Side-chain replacements in a minibinder against a Sel1 repeat family protein

The target is a Sel1 repeat family protein from Bacillota.

Target sequence: MDELKEAIAQLLEKEEIHDALPMMKQAANWGDLESQKQLIDIFLHGKYGIVFDPKNGFAYARLAAMNGDAQAMYEFARLNKEGIGCAKNMEQAFYFMNKAATARYPFAYDELAVMYLMGQGCQKDIEQAGFWNLKALEQLGHTPEIDKHARMIKKALEKA

Starting binder sequence: MSRAARDYERFLRLADSEAFQRFMATGRSTREGFRILRAVAGPDPEERRRLLRRYAGDPEMARIIAEMRDYVDRLRAAGDPAF

Here is the predicted structure of the unmutated complex.
Amino acid sequence: MDELKEAIAQLLEKEEIHDALPMMKQAANWGDLESQKQLIDIFLHGKYGIVFDPKNGFAYARLAAMNGDAQAMYEFARLNKEGIGCAKNMEQAFYFMNKAATARYPFAYDELAVMYLMGQGCQKDIEQAGFWNLKALEQLGHTPEIDKHARMIKKALEKA
Amino acid sequence: MSRAARDYERFLRLADSEAFQRFMATGRSTREGFRILRAVAGPDPEERRRLLRRYAGDPEMARIIAEMRDYVDRLRAAGDPAF
């Protein structure tokens, strides 16, 4: 593993991404989190100018999420929610969004709040929606989306 | 306005306070936060005494409760309609 990762690093330093890719996939498939996260960036976010590849992006996001990486849990949740590289799966989206939020990844907080509010992949729970919206407010401050969702939660509480 | 919606609105108005930051950092439920704020903001001194007894062994929570009360008092002095 260390020799493989060292070889990958040297190829990337020389900007030889096409030679590095098979070795990165090998390291990632053997459980290397760093390589798994780099492949997410490559296939989903255009790193090194590689064309968007949702099937590979999904596969490596799944591996990194199963490795317990909070950012990858968030990414994988969004892929399942939007059906990128997979058929839409709201239950998987909720499961991994909740794990990302529980692992304190702040960008998951308000998205989890919306999932609870709308019953996306879970039973509706307006109290949980409020909790996670407030967590987002604590960590990220006011944004148009967080404030919009707070108004939606307040309206939902009025109907209960 | 329902009690739950009023509780949520009141808690949002604390968003810029140190009390809000400290409470949210504890990881305690929003339901617990609403209960605390109702006791702090309410007219019933017995409810406030029960609150203080509940947290008697928790200096951090005692500090949070005191800070909430101070912040609510400032909002009231400023004429805030939620309080």

All structures and effects described here are computed predictions, and none has been confirmed by experiment.

Q: What does Met24Lys, in helix 2 of the binder, do to the starting design?

A: It is predicted to be deleterious. Met24 lies against target Leu134, Lys135 and Glu138, whereas the lysine candidate has no reliable bound arrangement. Lysine could in principle pair with Glu138, but a positive charge beside Leu134 and Lys135 probably costs more than that would return. The starting design remains the parent sequence, on which the next candidate is built.

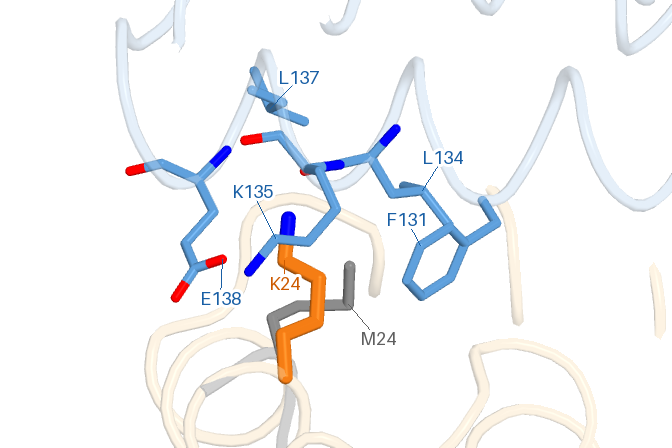
Met24Lys laid onto the parent's pose, with the old side chain gray, the new one orange, and target Phe131, Leu134, Lys135, Leu137 and Glu138 blue. The close-ups each come from a single predicted structure, whose polar contacts are dashed; the text counts only contacts that most of the models share.

Q: How does Phe20Arg, a turn earlier in the same helix, fare?

A: Predicted affinity falls. The binder's Phe20 ring touches target Leu134 and Glu138, and with arginine there the complex cannot be modelled with confidence. Losing nonpolar cover for Leu134 is a likely cause, despite the acidic partner nearby. Phe20 stays.

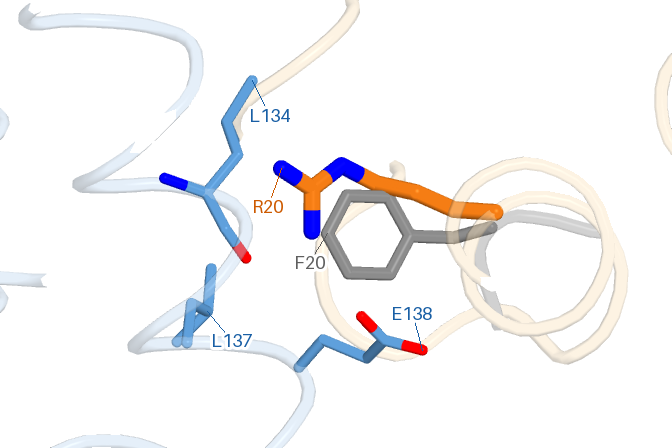
Phe20Arg laid onto the parent's pose, beside target Leu134, Leu137 and Glu138.

Q: What follows from Ala5Glu in binder helix 1?

A: The replacement is computed to be unfavorable. The small methyl group of Ala5 fits against target Leu157 and Glu158, while the glutamate candidate's placement is uncertain. A longer, acidic side chain may crowd the leucine and repel Glu158. The parent sequence is unchanged.

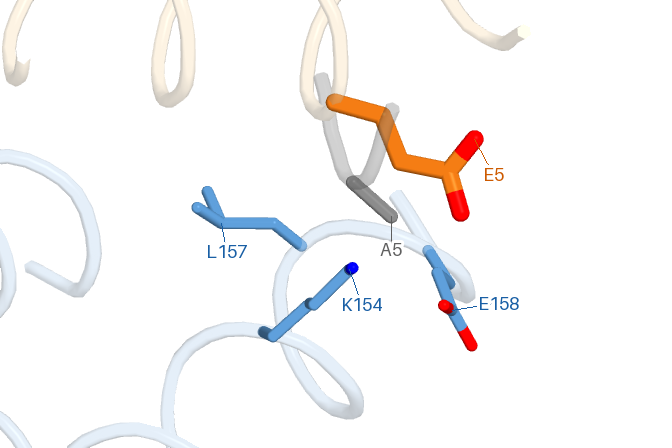
Ala5Glu with target Lys154, Leu157 and Glu158.

Q: What happens when binder position 24 takes an aromatic ring, in Met24Phe?

A: Predicted binding is weaker. Methionine's contacts with target Leu134, Lys135 and Glu138 give way to a poorly defined complex. Since phenylalanine is also nonpolar, hydrophobicity alone seems insufficient here, and a slender, flexible chain may fit where a rigid ring cannot. Met24 is retained.

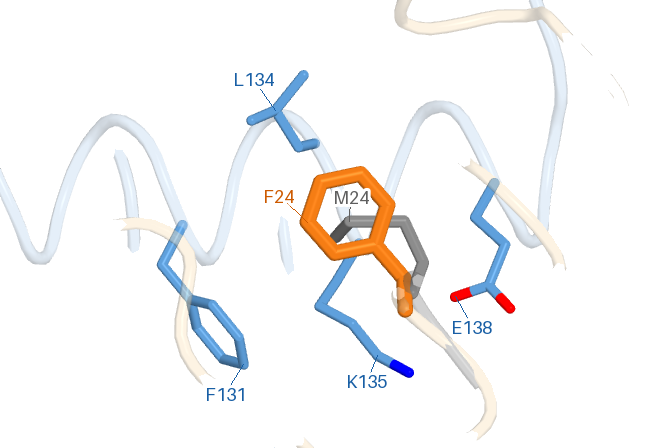
Met24Phe overlaid on the parent's pose, with target Phe131, Leu134, Lys135 and Glu138.

Q: How does Ala25Arg, in binder helix 2, compare with the parent sequence?

A: It is predicted to improve binding. Ala25 only grazes target Glu138, but arginine is long enough to form a salt bridge with it. That charge pair plausibly explains the gain, and it comes without giving up the binder's nonpolar Phe20 or Met24. This candidate becomes the parent sequence.

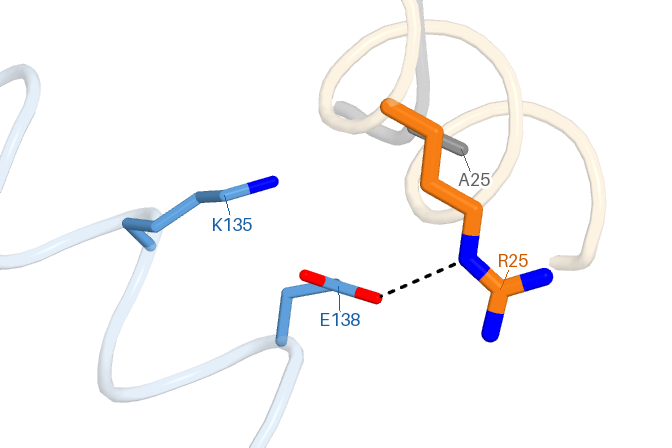
Ala25Arg with target Lys135 and Glu138.

Q: What is the effect of Thr30Ala in binder helix 3?

A: Predicted affinity falls sharply. In the parent sequence Thr30 rests against target Phe131, and with alanine the binder finds no dependable position. Alanine lacks both the hydroxyl and the methyl branch of threonine, so it may be too small to reach the ring. The replacement is dropped.

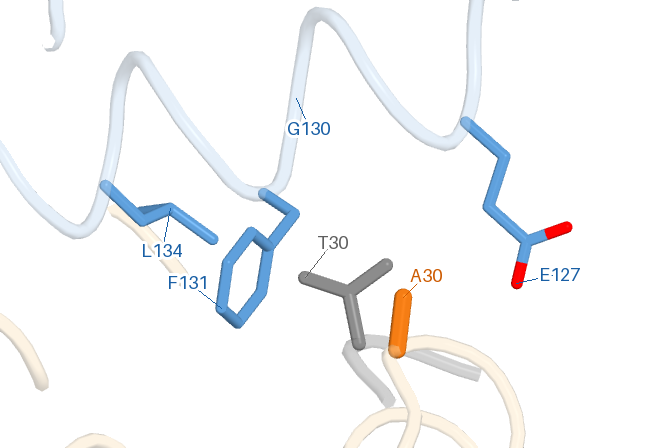
Thr30Ala laid onto the parent's pose, near target Glu127, Gly130, Phe131 and Leu134.

Q: How does the binder respond to Arg25Phe in helix 2?

A: This is predicted to be strongly deleterious. Arg25 pairs with target Glu138, which an uncharged ring cannot do, and the candidate yields no trustworthy complex. The result suggests that arginine's value lies in its charge more than its bulk. Arg25 is kept.

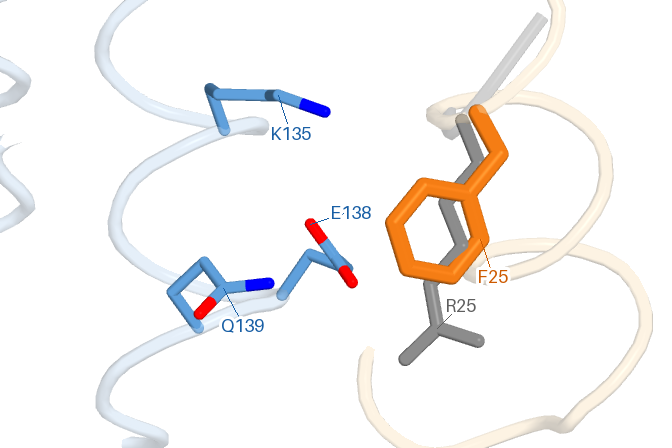
Arg25Phe overlaid on the parent's pose, with target Lys135, Glu138 and Gln139.

Q: What does Thr30His do in binder helix 3?

A: It is computed to be highly unfavorable. Threonine meets target Phe131, but the histidine candidate is too uncertain for contacts to be assigned. Although histidine can stack with aromatic rings, its wide, polar imidazole may not fit the space that a compact threonine occupies. Thr30 remains.

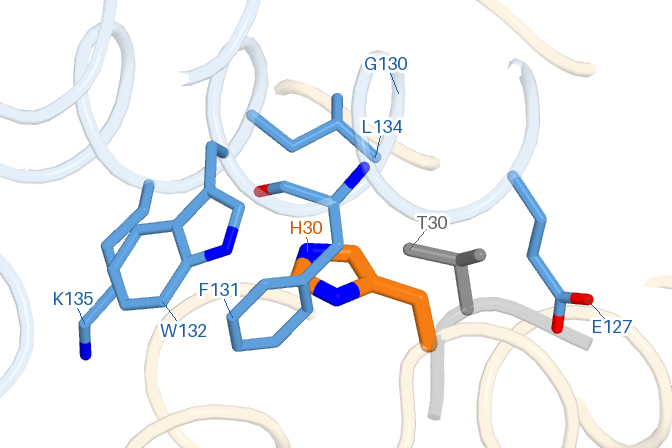
Thr30His laid onto the parent's pose, among target Glu127, Gly130, Phe131, Trp132, Leu134 and Lys135.

Q: What comes of Phe20Leu, an aliphatic replacement in binder helix 2?

A: Predicted binding is much weaker. The phenylalanine contacts target Leu134 and Glu138, whereas leucine leaves the binding mode unresolved. Taken with the arginine candidate, this implies that the size or flat shape of the ring matters as well as its nonpolar character. The parent sequence keeps Phe20.

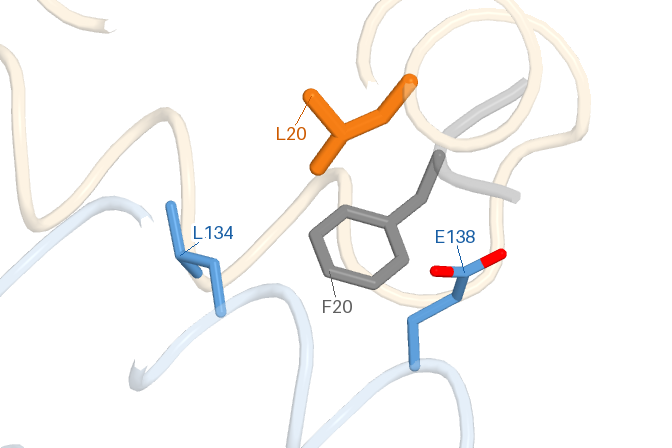
Phe20Leu with target Leu134 and Glu138.

Q: Thr30Val exchanges a hydroxyl for a methyl group in binder helix 3. What is the result?

A: It is predicted to impair binding, though less than alanine or histidine. Val30 keeps threonine's contact with target Phe131 and also reaches Leu134, so the contacts do not explain the loss. The shared branched shape may preserve the fit while the hydroxyl supplies something valine lacks. The candidate is set aside.

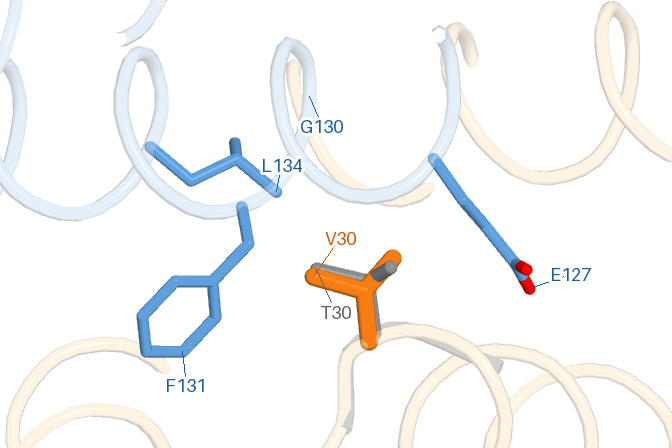
Thr30Val with target Glu127, Gly130, Phe131 and Leu134.

Q: How does Arg31Tyr, at the neighboring binder position, fare?

A: Predicted affinity falls steeply. Arg31 lies along target Glu127 and forms a salt bridge with it, and with tyrosine no convincing bound structure emerges. Tyrosine can donate a hydrogen bond but has no positive charge, so loss of the ion pair is the likely cause. Arg31 stays.

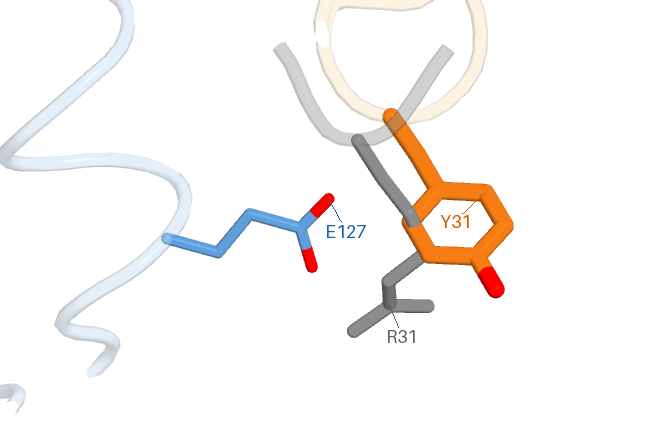
Arg31Tyr overlaid on the parent's pose, beside target Glu127.

Q: What does Gln21Arg do in binder helix 2?

A: It is predicted to be beneficial. Both glutamine and arginine touch target Glu138, and no new salt bridge appears, so the contacts alone do not account for the gain. Extra positive charge near the glutamate may help through longer-range attraction. The parent sequence now carries Gln21Arg/Ala25Arg.

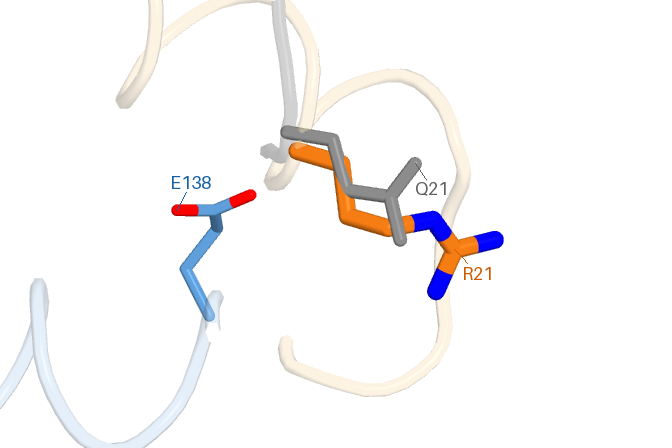
Gln21Arg with target Glu138.

Q: On this parent sequence, what is the effect of Met24Tyr in helix 2?

A: The replacement is computed to be very unfavorable. Here the binder's Met24 nestles among target Phe131, Leu134, Lys135 and Glu138, while the tyrosine candidate cannot be placed reliably. As with phenylalanine, a stiff ring probably fails to follow this surface, and the hydroxyl may be costly to bury. Methionine is kept.

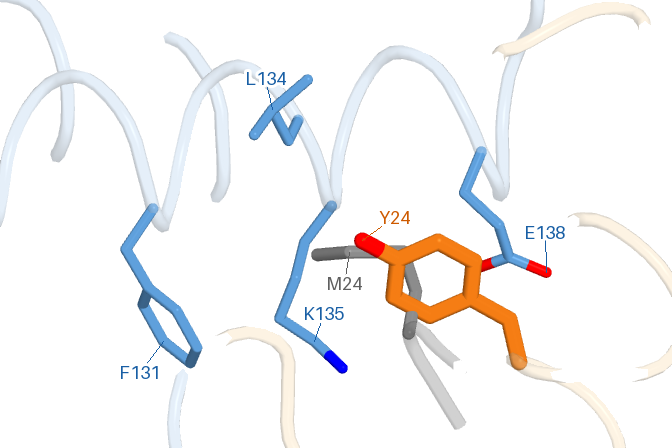
Met24Tyr with target Phe131, Leu134, Lys135 and Glu138.

Q: What happens with Gly33Val in binder helix 3?

A: Predicted affinity rises greatly. Gly33 makes no consistent contact with the target, whereas valine sits against target Phe131. It probably fills an empty space beside the ring, and removing a flexible glycine may also steady the helix.

Other contacts shift as well. Binder Tyr8 gains a hydrogen bond to the backbone of target Gly130, binder Asp16 gains one to target His142, and binder Thr30 now touches target Glu127. Meanwhile, binder Phe20 and Arg31 lose their packing against target Glu138 and Glu127, respectively. Part of the benefit may therefore come from a reseating of the interface. Val33 joins the parent sequence.

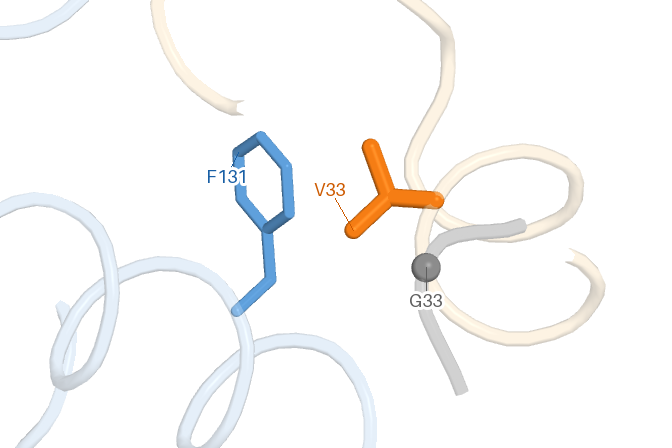
Gly33Val beside target Phe131, with the previous binder laid onto the new pose.

Q: With Val33 in place, how does the binder respond to Thr30Ile?

A: The replacement is predicted to be roughly neutral. Thr30 now contacts target Glu127, Gln128 and Phe131 and forms a hydrogen bond with Gln128. Isoleucine keeps only the Phe131 contact, while binder Met24 gains contact with that same ring. Nonpolar packing may offset the lost hydrogen bond, and isoleucine shares threonine's branch next to the backbone. Because the parent sequence has changed, this is not a direct comparison with Thr30Val. Threonine is retained.

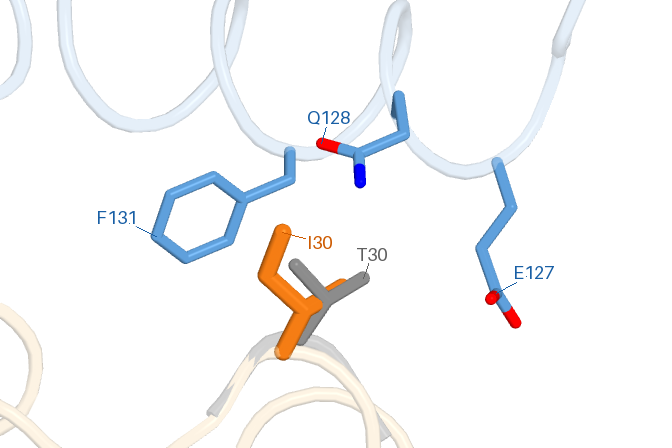
Thr30Ile with target Glu127, Gln128 and Phe131.

The best design overall is Gln21Arg/Ala25Arg/Gly33Val. Its interface is modelled with confidence, and its predicted binding is much stronger than that of the starting design.

Final binder sequence: MSRAARDYERFLRLADSEAFRRFMRTGRSTREVFRILRAVAGPDPEERRRLLRRYAGDPEMARIIAEMRDYVDRLRAAGDPAF

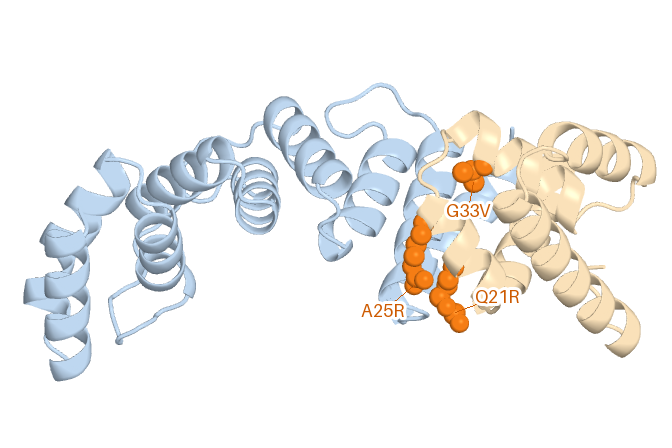
The whole final complex, with the target pale blue, the binder pale orange and the side chains of Gln21Arg/Ala25Arg/Gly33Val as orange spheres.

The predictions favor a binder that covers the target's nonpolar helical surface around Phe131, Leu134 and Leu157. In binder helix 1, Tyr8 reaches across target Leu134, Ala150, Ile153, Lys154 and Leu157 and forms hydrogen bonds with Asn133 and the Gly130 backbone, while binder Glu9 pairs with target Lys154. In helix 3, binder Phe34 lies over target Phe131 and Leu134. These binder positions were not varied, so their importance is inferred from the modelled structure alone.

Among the binder positions that were varied, the predictions favor a small alanine at 5, an aromatic phenylalanine at 20, a flexible methionine at 24 and a compact nonpolar valine at 33. Position 30 does best with a side chain branched next to the backbone, with threonine ahead of valine and about level with isoleucine in the final background. Arginine is preferred at 21 and 25, facing target Glu138, and at 31, which pairs with target Glu127 in the earlier designs.

The predictions disfavor glutamate at binder position 5, leucine or arginine at 20, lysine or a ring at 24, alanine or histidine at 30, and aromatic replacements for Arg25 or Arg31. In general, they favor adding positive charge or nonpolar bulk where the binder makes little contact, while preserving the side chains that already fit closely.